The target is a DUF4265 domain-containing protein from Burkholderiales, or possibly one domain of it: MHLLLRLGERDGKPDYESVHVEPIAGNRFRVLYSPGFAYGVAAGDELEVDEEGRYRVVARAGNLSVRLLCGSGVADIEQSLTEQIERIGGRLDGQVRAGLAYTIPLSVGRDVIGQLFAKAKQENPSALWEYGNVYDEDGKLMEWLRSEA

The starting design is a 77-residue minibinder: NKKEELKEMVEKLEKIDVEDPEDMEELKKIYVKFMKMMGVTPPSDPKDFTGVDDENGDNNFLLFLIQYVKLALKNAQ

A model of the two together, with the target as the first chain:
């Protein structure tokens, strides 16, 4: 099913993204594909969602959301990059002309992931990429990734 | 300088109302200017940028462009 997640406010007006989810119970849903816009979530995560579409992650599946944006289009990037992502256990969850959304297991390691996307940018200078669920607005590592040893 | 131009673009984009024709003209101007800064020739129709043409296409284009300009700004810092 599809669910509208609230992305926040822009000039006093909310923005939304339609995401694919599996209902669990009540106001809880599992994300099926990593979103292109919604931040802090990846495929497999369980969300609690209110009537306005505000969400919080209540259980993490251990996946990273990674997005690539390329103004010249992704047609020359996608096949090679998706093959490399699949070899390390990731997958392509979404594609538009100028964007790709990937789901990649955390166990792959951000160093390996960073090398793959750095190569894509080197080959396509207008390409930019980010994690969708690793850093907060202040650029600090999100709590679910912090080691407390 | 590029950082100040990118910051100004983000500020303007954050205030765009896609249902206001004047704001849509401003959006198109920002889009063309930004794509030239990125060294990319933009499509003639902005909806061809994402390749999605549905009832939410204009707002999705805006959200995508905001995301892209914000990433460019982070890389300039």
């Amino acid at each position: 099913m599809h669910l509208l997640l609230r992305l926040g406010e822009r000039d006093g007006k909310p923005d939304y993204e339609s995401v694919h989810v599996e209902p669990i119970a009540g106001n809880r849903f599992r994300v099926l594909y990593s979103p292109g816009f919604a931040y802090g979530v990846a495929a497999g995560d369980e969300l609690e969602v209110d009537e306005e579409g505000r969400y919080r992650v209540v259980a993490r599946a251990g996946n990273l959301s990674v997005r690539l944006l390329c103004g010249s289009g992704v047609a020359d990037i996608e096949q090679s990059l998706t093959e490399q992502i699949e070899r390390i256990g990731g997958r392509l969850d979404g594609q538009v002309r100028a964007g790709l959304a990937y789901t990649i297991p955390l166990s792959v390691g951000r160093d390996v992931i960073g090398q793959l996307f750095a190569k894509a940018k080197q080959e396509n200078p207008s390409a930019l990429w980010e994690y969708g669920n690793v850093y907060d607005e202040d650029g600090k590592l999100m709590e679910w990734l912090r080691s407390e040893a | 300088n590029k950082k100040e131009e990118l910051k100004e673009m983000v500020e303007k984009l954050e205030k765009i109302d896609v249902e206001d024709p004047e704001d849509m003209e401003e959006l198109k101007k920002i889009y063309v200017k930004f794509m030239k800064m990125m060294g990319v020739t933009p499509p003639s129709d902005p909806k061809d940028f994402t390749g999605v043409d549905d009832e939410n296409g204009d707002n999705n284009f805006l959200l995508f462009l905001i995301q892209y300009v914000k990433l460019a700004l982070k890389n300039a810092q």

The target site combines strand residues, including L69, V96, L128 and E130, with loops bearing R10 to D15, G36 and F37, C70 to S72, and R97 and A98. Binder helix 4 lies across target F37, L69 and L128. Helix 3 meets target R97, helix 2 reaches target G71 and S126, and the end of helix 1 sits beside target R10. Every structure and binding outcome here comes from computation, with no experimental measurement. Each variant is compared with the parent sequence, the best design at that point, and all mutations are in the binder.

A72E changes a helix 4 alanine that only grazes target L128. The mutation is predicted to be harmless. The glutamate grazes the same leucine, suggesting that this position is peripheral enough to accept a charge. The parent sequence is kept.

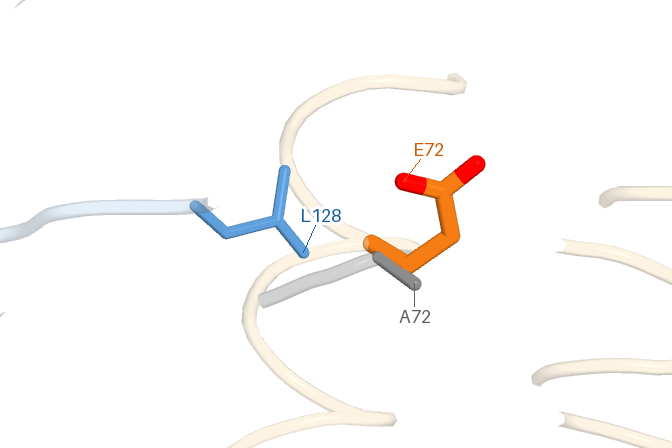
A72E beside target L128, with the old side chain in gray, the new one in orange and target residues in blue. Each close-up shows one of several predicted models, with close polar atoms joined by dashes; the description keeps to bonds found in a majority of the models.

L71K replaces the neighboring leucine, which rests against target L69, L128 and E130. The variant is predicted to bind far worse and is dropped. It cannot be placed reliably on the target, so its contacts are unknown. Although lysine could in principle pair with target E130, putting a charge against the target's leucines probably costs more than that would return.

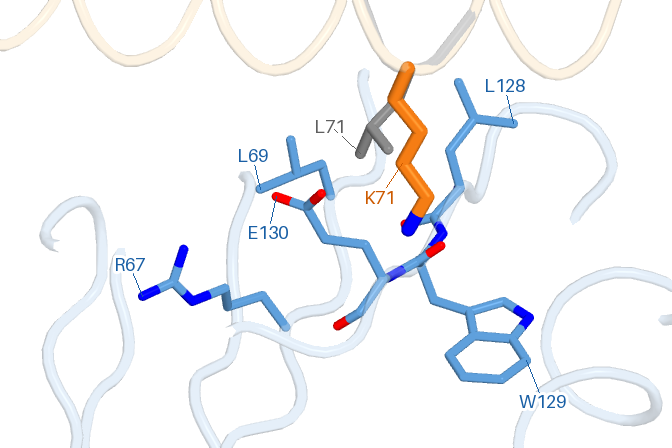
L71K overlaid on the parent pose, with target R67, L69, L128, W129 and E130.

E14Q/V52Y/L71D alters that same leucine, a helix 1 glutamate lying against target R10, and a loop valine touching target V96. Predicted affinity is much lower, and the parent sequence stands. Q14 and Y52 keep their partners, but D71 loses target L69 and sits near the like charge of target E130. Binder Q67 also loses its hydrogen bond to the target G36 backbone. The aspartate is the likeliest cause, though it is not isolated here.

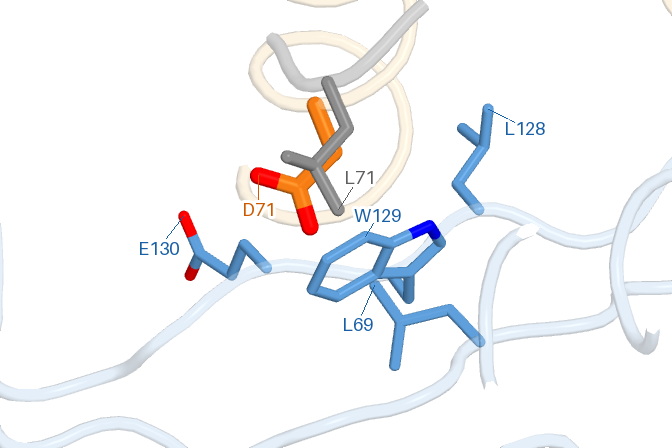
L71D with target L69, L128, W129 and E130.

I66V/Q67N/L71M changes helix 4 alone. Binder I66 brushes target R10, while Q67 hydrogen-bonds to target E130 and the G36 backbone and lies against F37 and L69. The combination is predicted to be harmful and is discarded. M71 keeps the leucine's partners and adds target R67 and W129, V66 makes no lasting contact, and N67 retains only target F37. Asparagine may be too short to make the glutamine's hydrogen bonds, but the other mutations could share the blame.

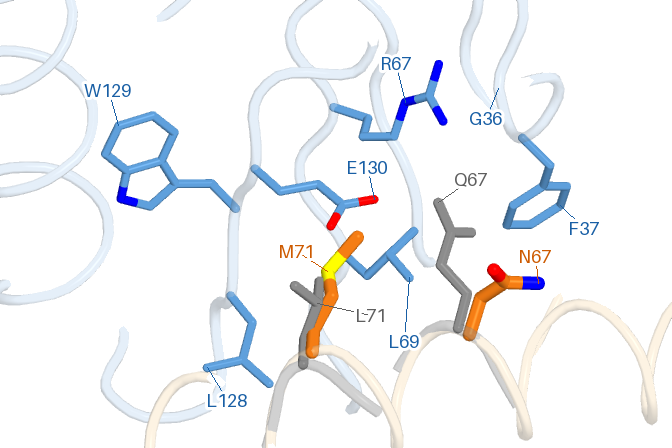
L71M and Q67N with target G36, F37, R67, L69, L128, W129 and E130.

M35Y/F64L/Y68F replaces a helix 2 methionine touching target G71, along with two aromatics of helix 4. Binder F64 contacts target F37, L69, V96, A98 and G99. Binder Y68 covers target L69, C70, G71 and L128 and hydrogen-bonds to the backbone at G71 and S126. Predicted affinity is about the same, so the parent sequence remains. L64 touches only target F37, and F68 keeps the ring contacts without the hydrogen bonds. Y35 gains a hydrogen bond to the target G71 backbone and binder K74 forms a salt bridge with target E130, so gains may be offsetting losses.

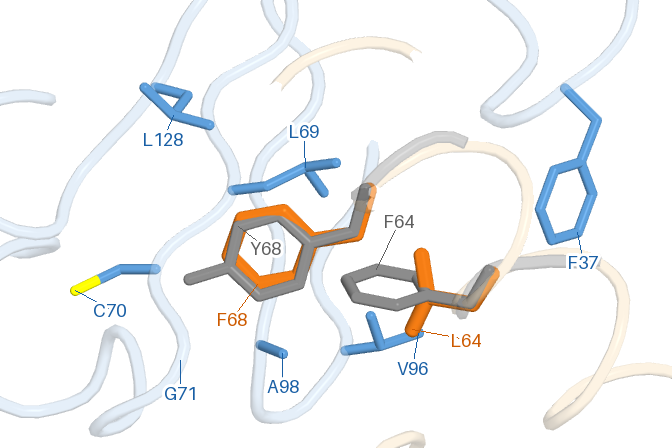
Y68F and F64L with target F37, L69, C70, G71, V96, A98 and L128.

In L13E/L63I/L71I, the mutated leucines are one in helix 1 that skims target R10, one in helix 4 against target D15 and F37, and the one over target L69, L128 and E130. This variant is predicted to bind much worse and is not retained. The isoleucines keep the original partners, I63 adds target L7, and E13 still skims R10. Binder E14 and V52 lose their contacts, but this hardly explains so large a drop. Beta-branched side chains may suit the helix poorly, or the new charge may disturb the binder's fold.

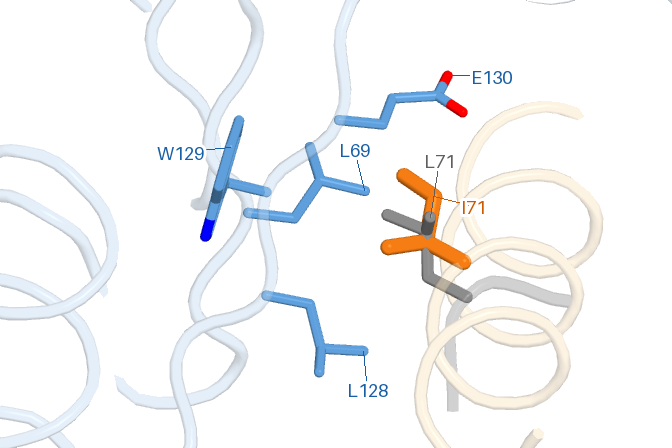
L71I with target L69, L128, W129 and E130.

L71R is a single mutation of the leucine facing target L69, L128 and E130. It is predicted to be very harmful and is rejected. No dependable bound arrangement emerges. As with lysine, the inference is that a nearby target glutamate cannot compensate for placing a charge on this largely nonpolar patch.

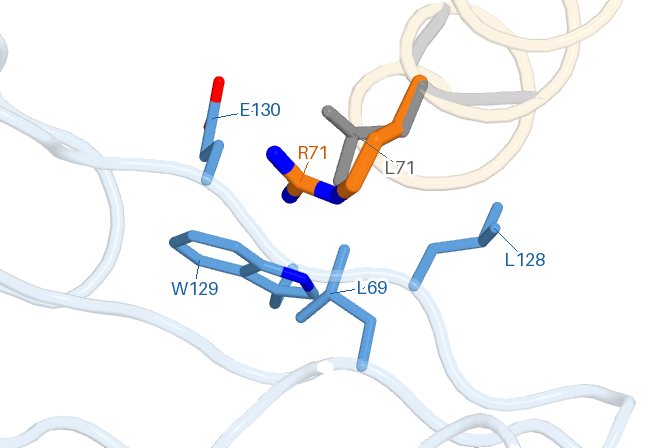
L71R overlaid on the parent pose, with target L69, L128, W129 and E130.

P43A/L71D/A72K changes that leucine together with a loop proline lightly touching target R97 and the alanine at the edge of target L128. Predicted affinity falls sharply, leaving the parent sequence in place. The binding geometry is too uncertain to assign contacts. The result fits the other charged replacements at binder position 71, although the accompanying mutations may contribute.

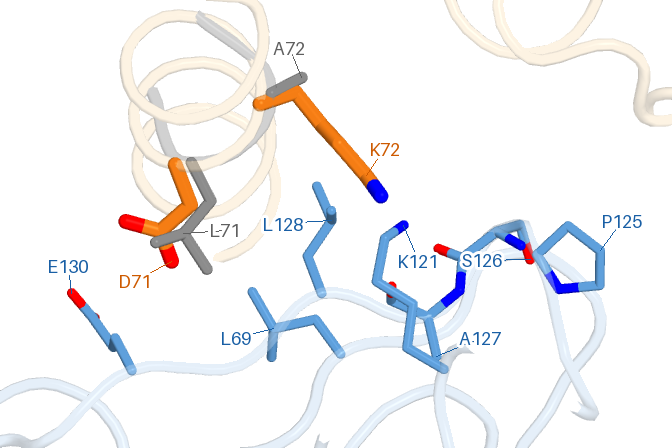
L71D and A72K overlaid on the parent pose, with target L69, K121, P125, S126, A127, L128 and E130.

E14N shortens and neutralizes the helix 1 glutamate that lies against target R10. The variant is predicted to bind about as well as the parent sequence, which is kept. Asparagine maintains the contact, so a negative charge seems unnecessary here despite the adjacent arginine.

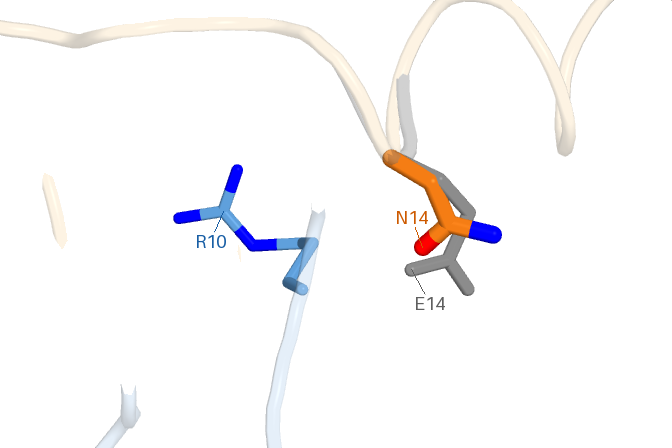
E14N beside target R10.

P43E replaces the proline in the loop before helix 3, which makes only glancing contact with target R97. The mutation is predicted to be helpful, and this variant becomes the parent sequence. E43 lies along the arginine and forms a salt bridge with it. That charge pair probably accounts for the gain, which comes even though binder M35 leaves target G71 and binder N59 loses its hydrogen bond to target R10.

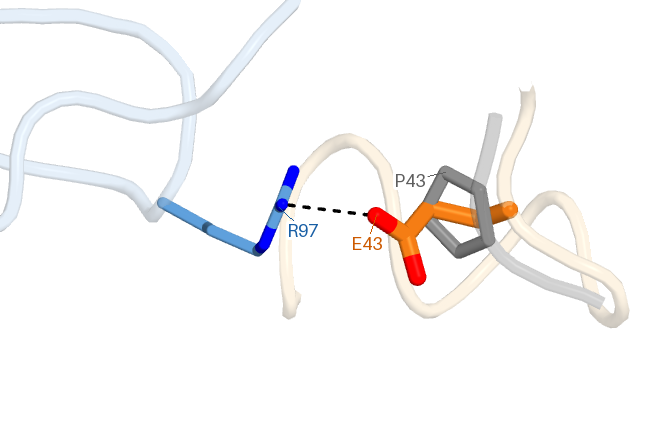
P43E beside target R97.

L71F puts an aromatic ring in place of the leucine, which in the new parent sequence touches target W129 as well as L69, L128 and E130. The variant is predicted to bind worse and is set aside. Phenylalanine keeps all these partners and adds target R67, so the contacts alone do not explain the decline. The patch appears to select for leucine's shape as well as its nonpolar character.

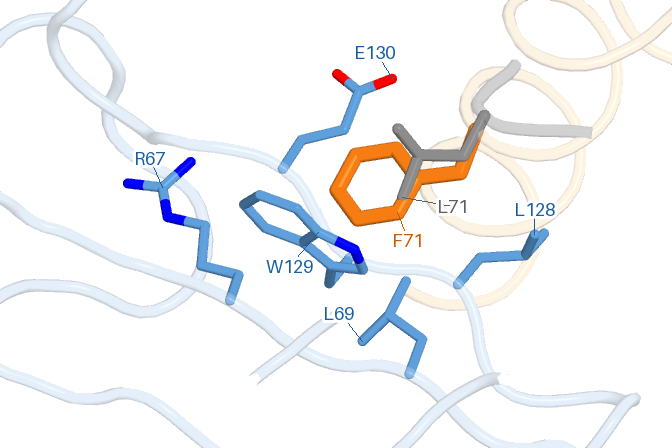
L71F with target R67, L69, L128, W129 and E130.

L63R changes the helix 4 leucine lying against target D15 and F37. Predicted affinity is lower, and the mutation is not carried forward. The arginine stays against target F37, forms a salt bridge with D15 and hydrogen-bonds to the Y16 backbone, but it also approaches the positive charge of target R10. Binder E14, K15 and I16 lose their earlier contacts with target R10 and D11. Repulsion and rearrangement at this loop probably outweigh the new bonds.

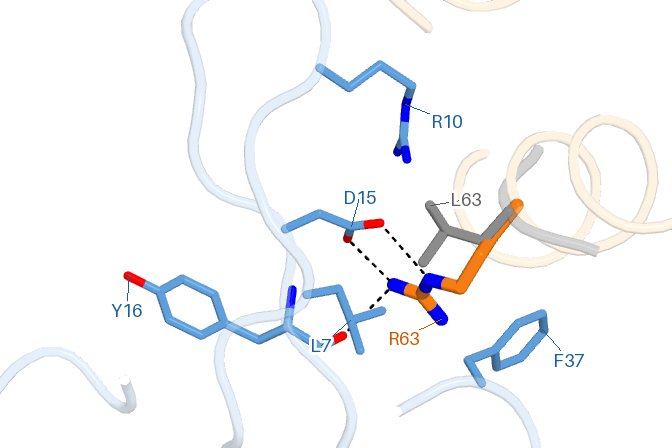
L63R with target L7, R10, D15, Y16 and F37.

D17N removes the charge from a loop aspartate that forms a salt bridge with target K13. The change is predicted to be harmless, and the parent sequence stays as it is. Asparagine hardly reaches the lysine. The lost bridge apparently contributes little, perhaps because water competes for charges at the rim of the interface.

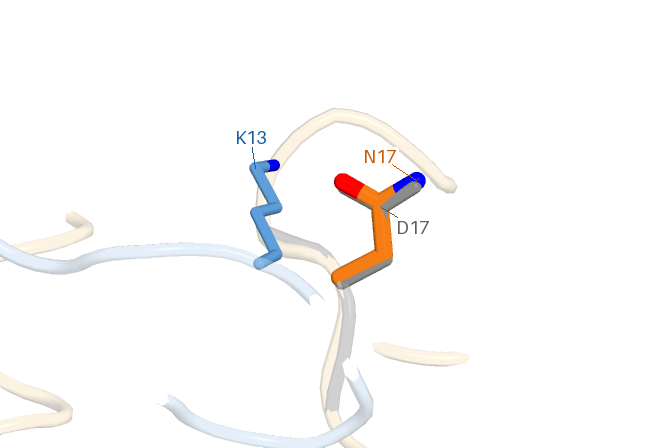
D17N beside target K13.

F49M/F64A/Q67N begins in helix 3, where F49 touches target G71 and A98 and makes a backbone hydrogen bond with R97. It also shrinks F64, which spans target F37, L69 and V96, and Q67, which bonds to target G36 and E130. The set is predicted to be strongly harmful and is dropped. M49 holds only target A98, A64 touches only F37, and N67 is left with faint contacts and no hydrogen bonds. The combined loss of packing and polar anchoring is a plausible cause, with no single mutation identifiable as responsible.

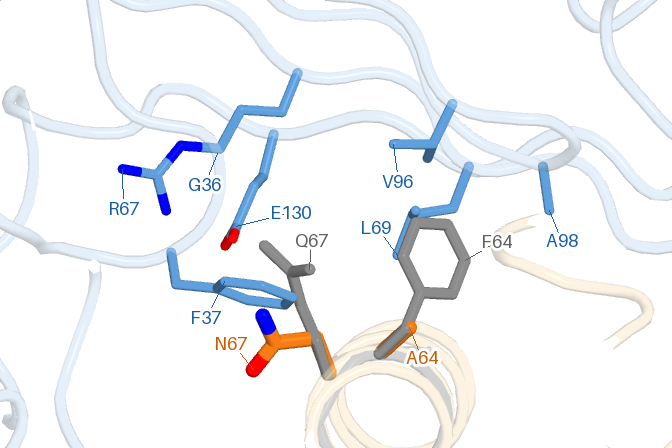
F64A and Q67N with target G36, F37, R67, L69, V96, A98 and E130.

V52I/L62F/F64Y enlarges the loop valine on target V96, a helix 4 leucine on target R10, and the phenylalanine contacting target F37, L69, V96, A98 and G99. Predicted affinity is higher, and all three mutations pass into the parent sequence. I52 and F62 keep their partners, while Y64 retains target F37, L69 and V96. Backbone hydrogen bonds appear between binder E14 and target R10 and between binder F49 and target A98. The larger side chains may fit more closely, and a ring can stack against arginine, but their separate effects are unresolved.

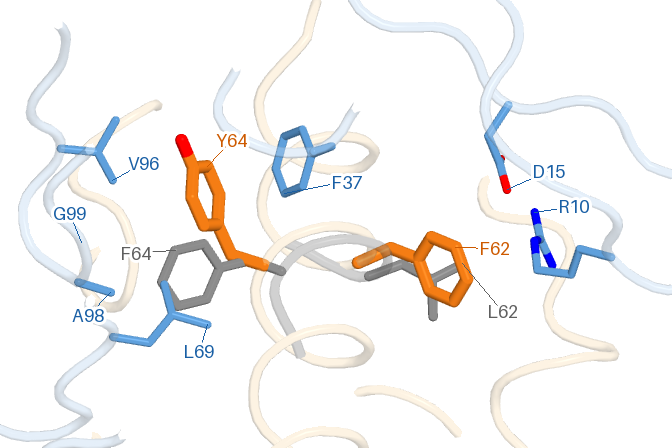
F64Y and L62F with target R10, D15, F37, L69, V96, A98 and G99.

E14Q/F62K/Y68H changes E14 and F62, both against target R10, and the tyrosine bonded to the target backbone at G71 and S126. The variant is predicted to bind worse, so the parent sequence holds. Q14 and K62 both leave target R10, with the lysine pairing with target D15 instead. H68 bonds to the target A98 backbone and gives up G71, S126 and L128. Both weaker contact with the arginine and the smaller, more polar ring could contribute.

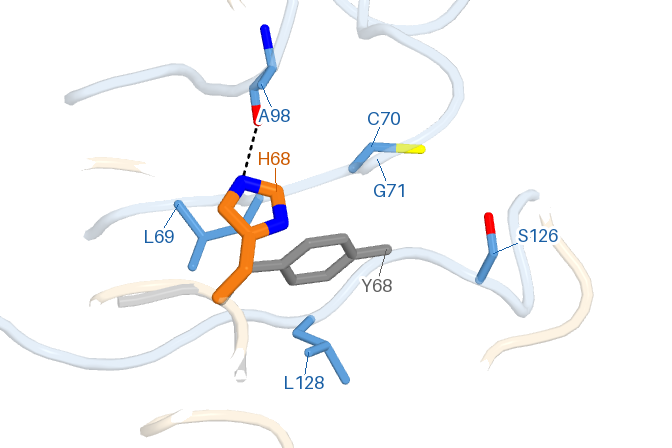
Y68H with target L69, C70, G71, A98, S126 and L128.

K3A/V40L/E55D alters a helix 1 lysine and a loop glutamate, neither in lasting contact with the target, and a loop valine touching target S72. Predicted affinity is essentially unchanged, and the variant is not adopted. A3 and D55 remain off the interface. L40 shifts to target G71 and S126 while binder M38 loses S126, which suggests an even exchange of contacts.

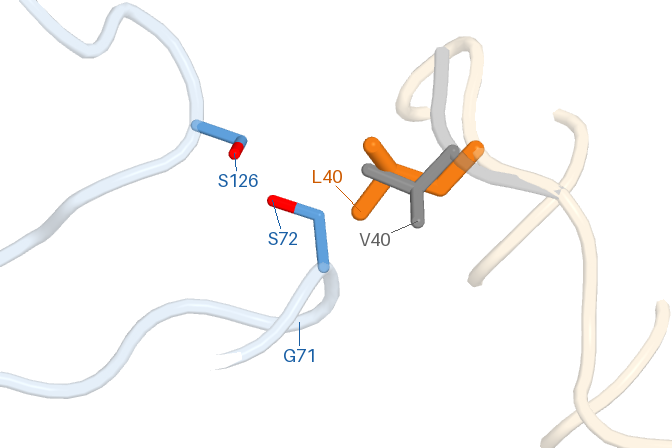
V40L with target G71, S72 and S126.

L13V/F49E/Y68M replaces the leucine skimming target R10, the phenylalanine seated at target R97 and A98, and the tyrosine covering target L69 to G71 and L128. The variant is predicted to bind far worse and is discarded. V13 still skims the target arginine. E49 loses target A98 and lies against R97, while binder E43 loses its salt bridge there. M68 lacks the tyrosine's hydrogen bonds and its contact with target C70. Removing both rings and disrupting the charge pair probably act together.

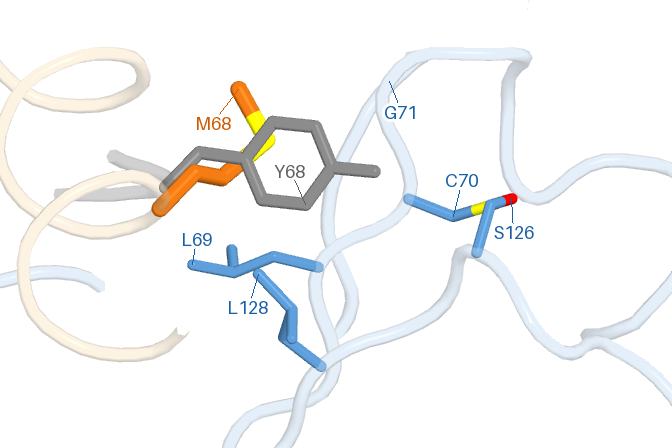
Y68M with target L69, C70, G71, S126 and L128.

The best design overall carries P43E/V52I/L62F/F64Y. It is predicted to bind far better than the starting design, with a confidently modelled interface: NKKEELKEMVEKLEKIDVEDPEDMEELKKIYVKFMKMMGVTPESDPKDFTGIDDENGDNNFFLYLIQYVKLALKNAQ

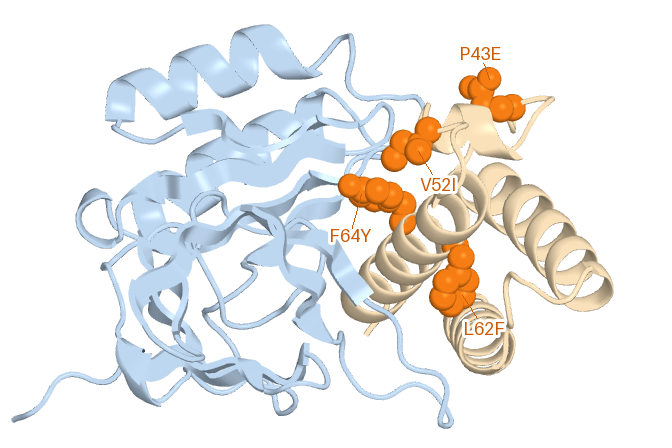
The final complex, with the target in pale blue, the binder in pale orange and side chains that differ from the start as orange spheres.

Against this target, the predictions favor a nonpolar and aromatic face on binder helix 4, supported by polar contacts. The clearest preference is leucine at binder position 71, over target L69 and L128. Lysine, arginine and phenylalanine there each lower predicted affinity, as do all combinations containing aspartate, methionine or isoleucine. Leucine is also favored over arginine at position 63, near target F37 and R10. Glutamate at position 43, paired with target R97, is the only mutation predicted to help on its own, while I52, F62 and Y64 are favored as a group.

Evidence from combined mutations also supports keeping F49 against target A98, a glutamine at position 67 long enough to reach the target G36 backbone, and tyrosine or possibly phenylalanine at position 68. Binder positions 14, 17 and 72 tolerate the single changes tried. The predictions argue against charge on the target's leucine patch, positive side chains near target R10, and shrinking several central side chains at once.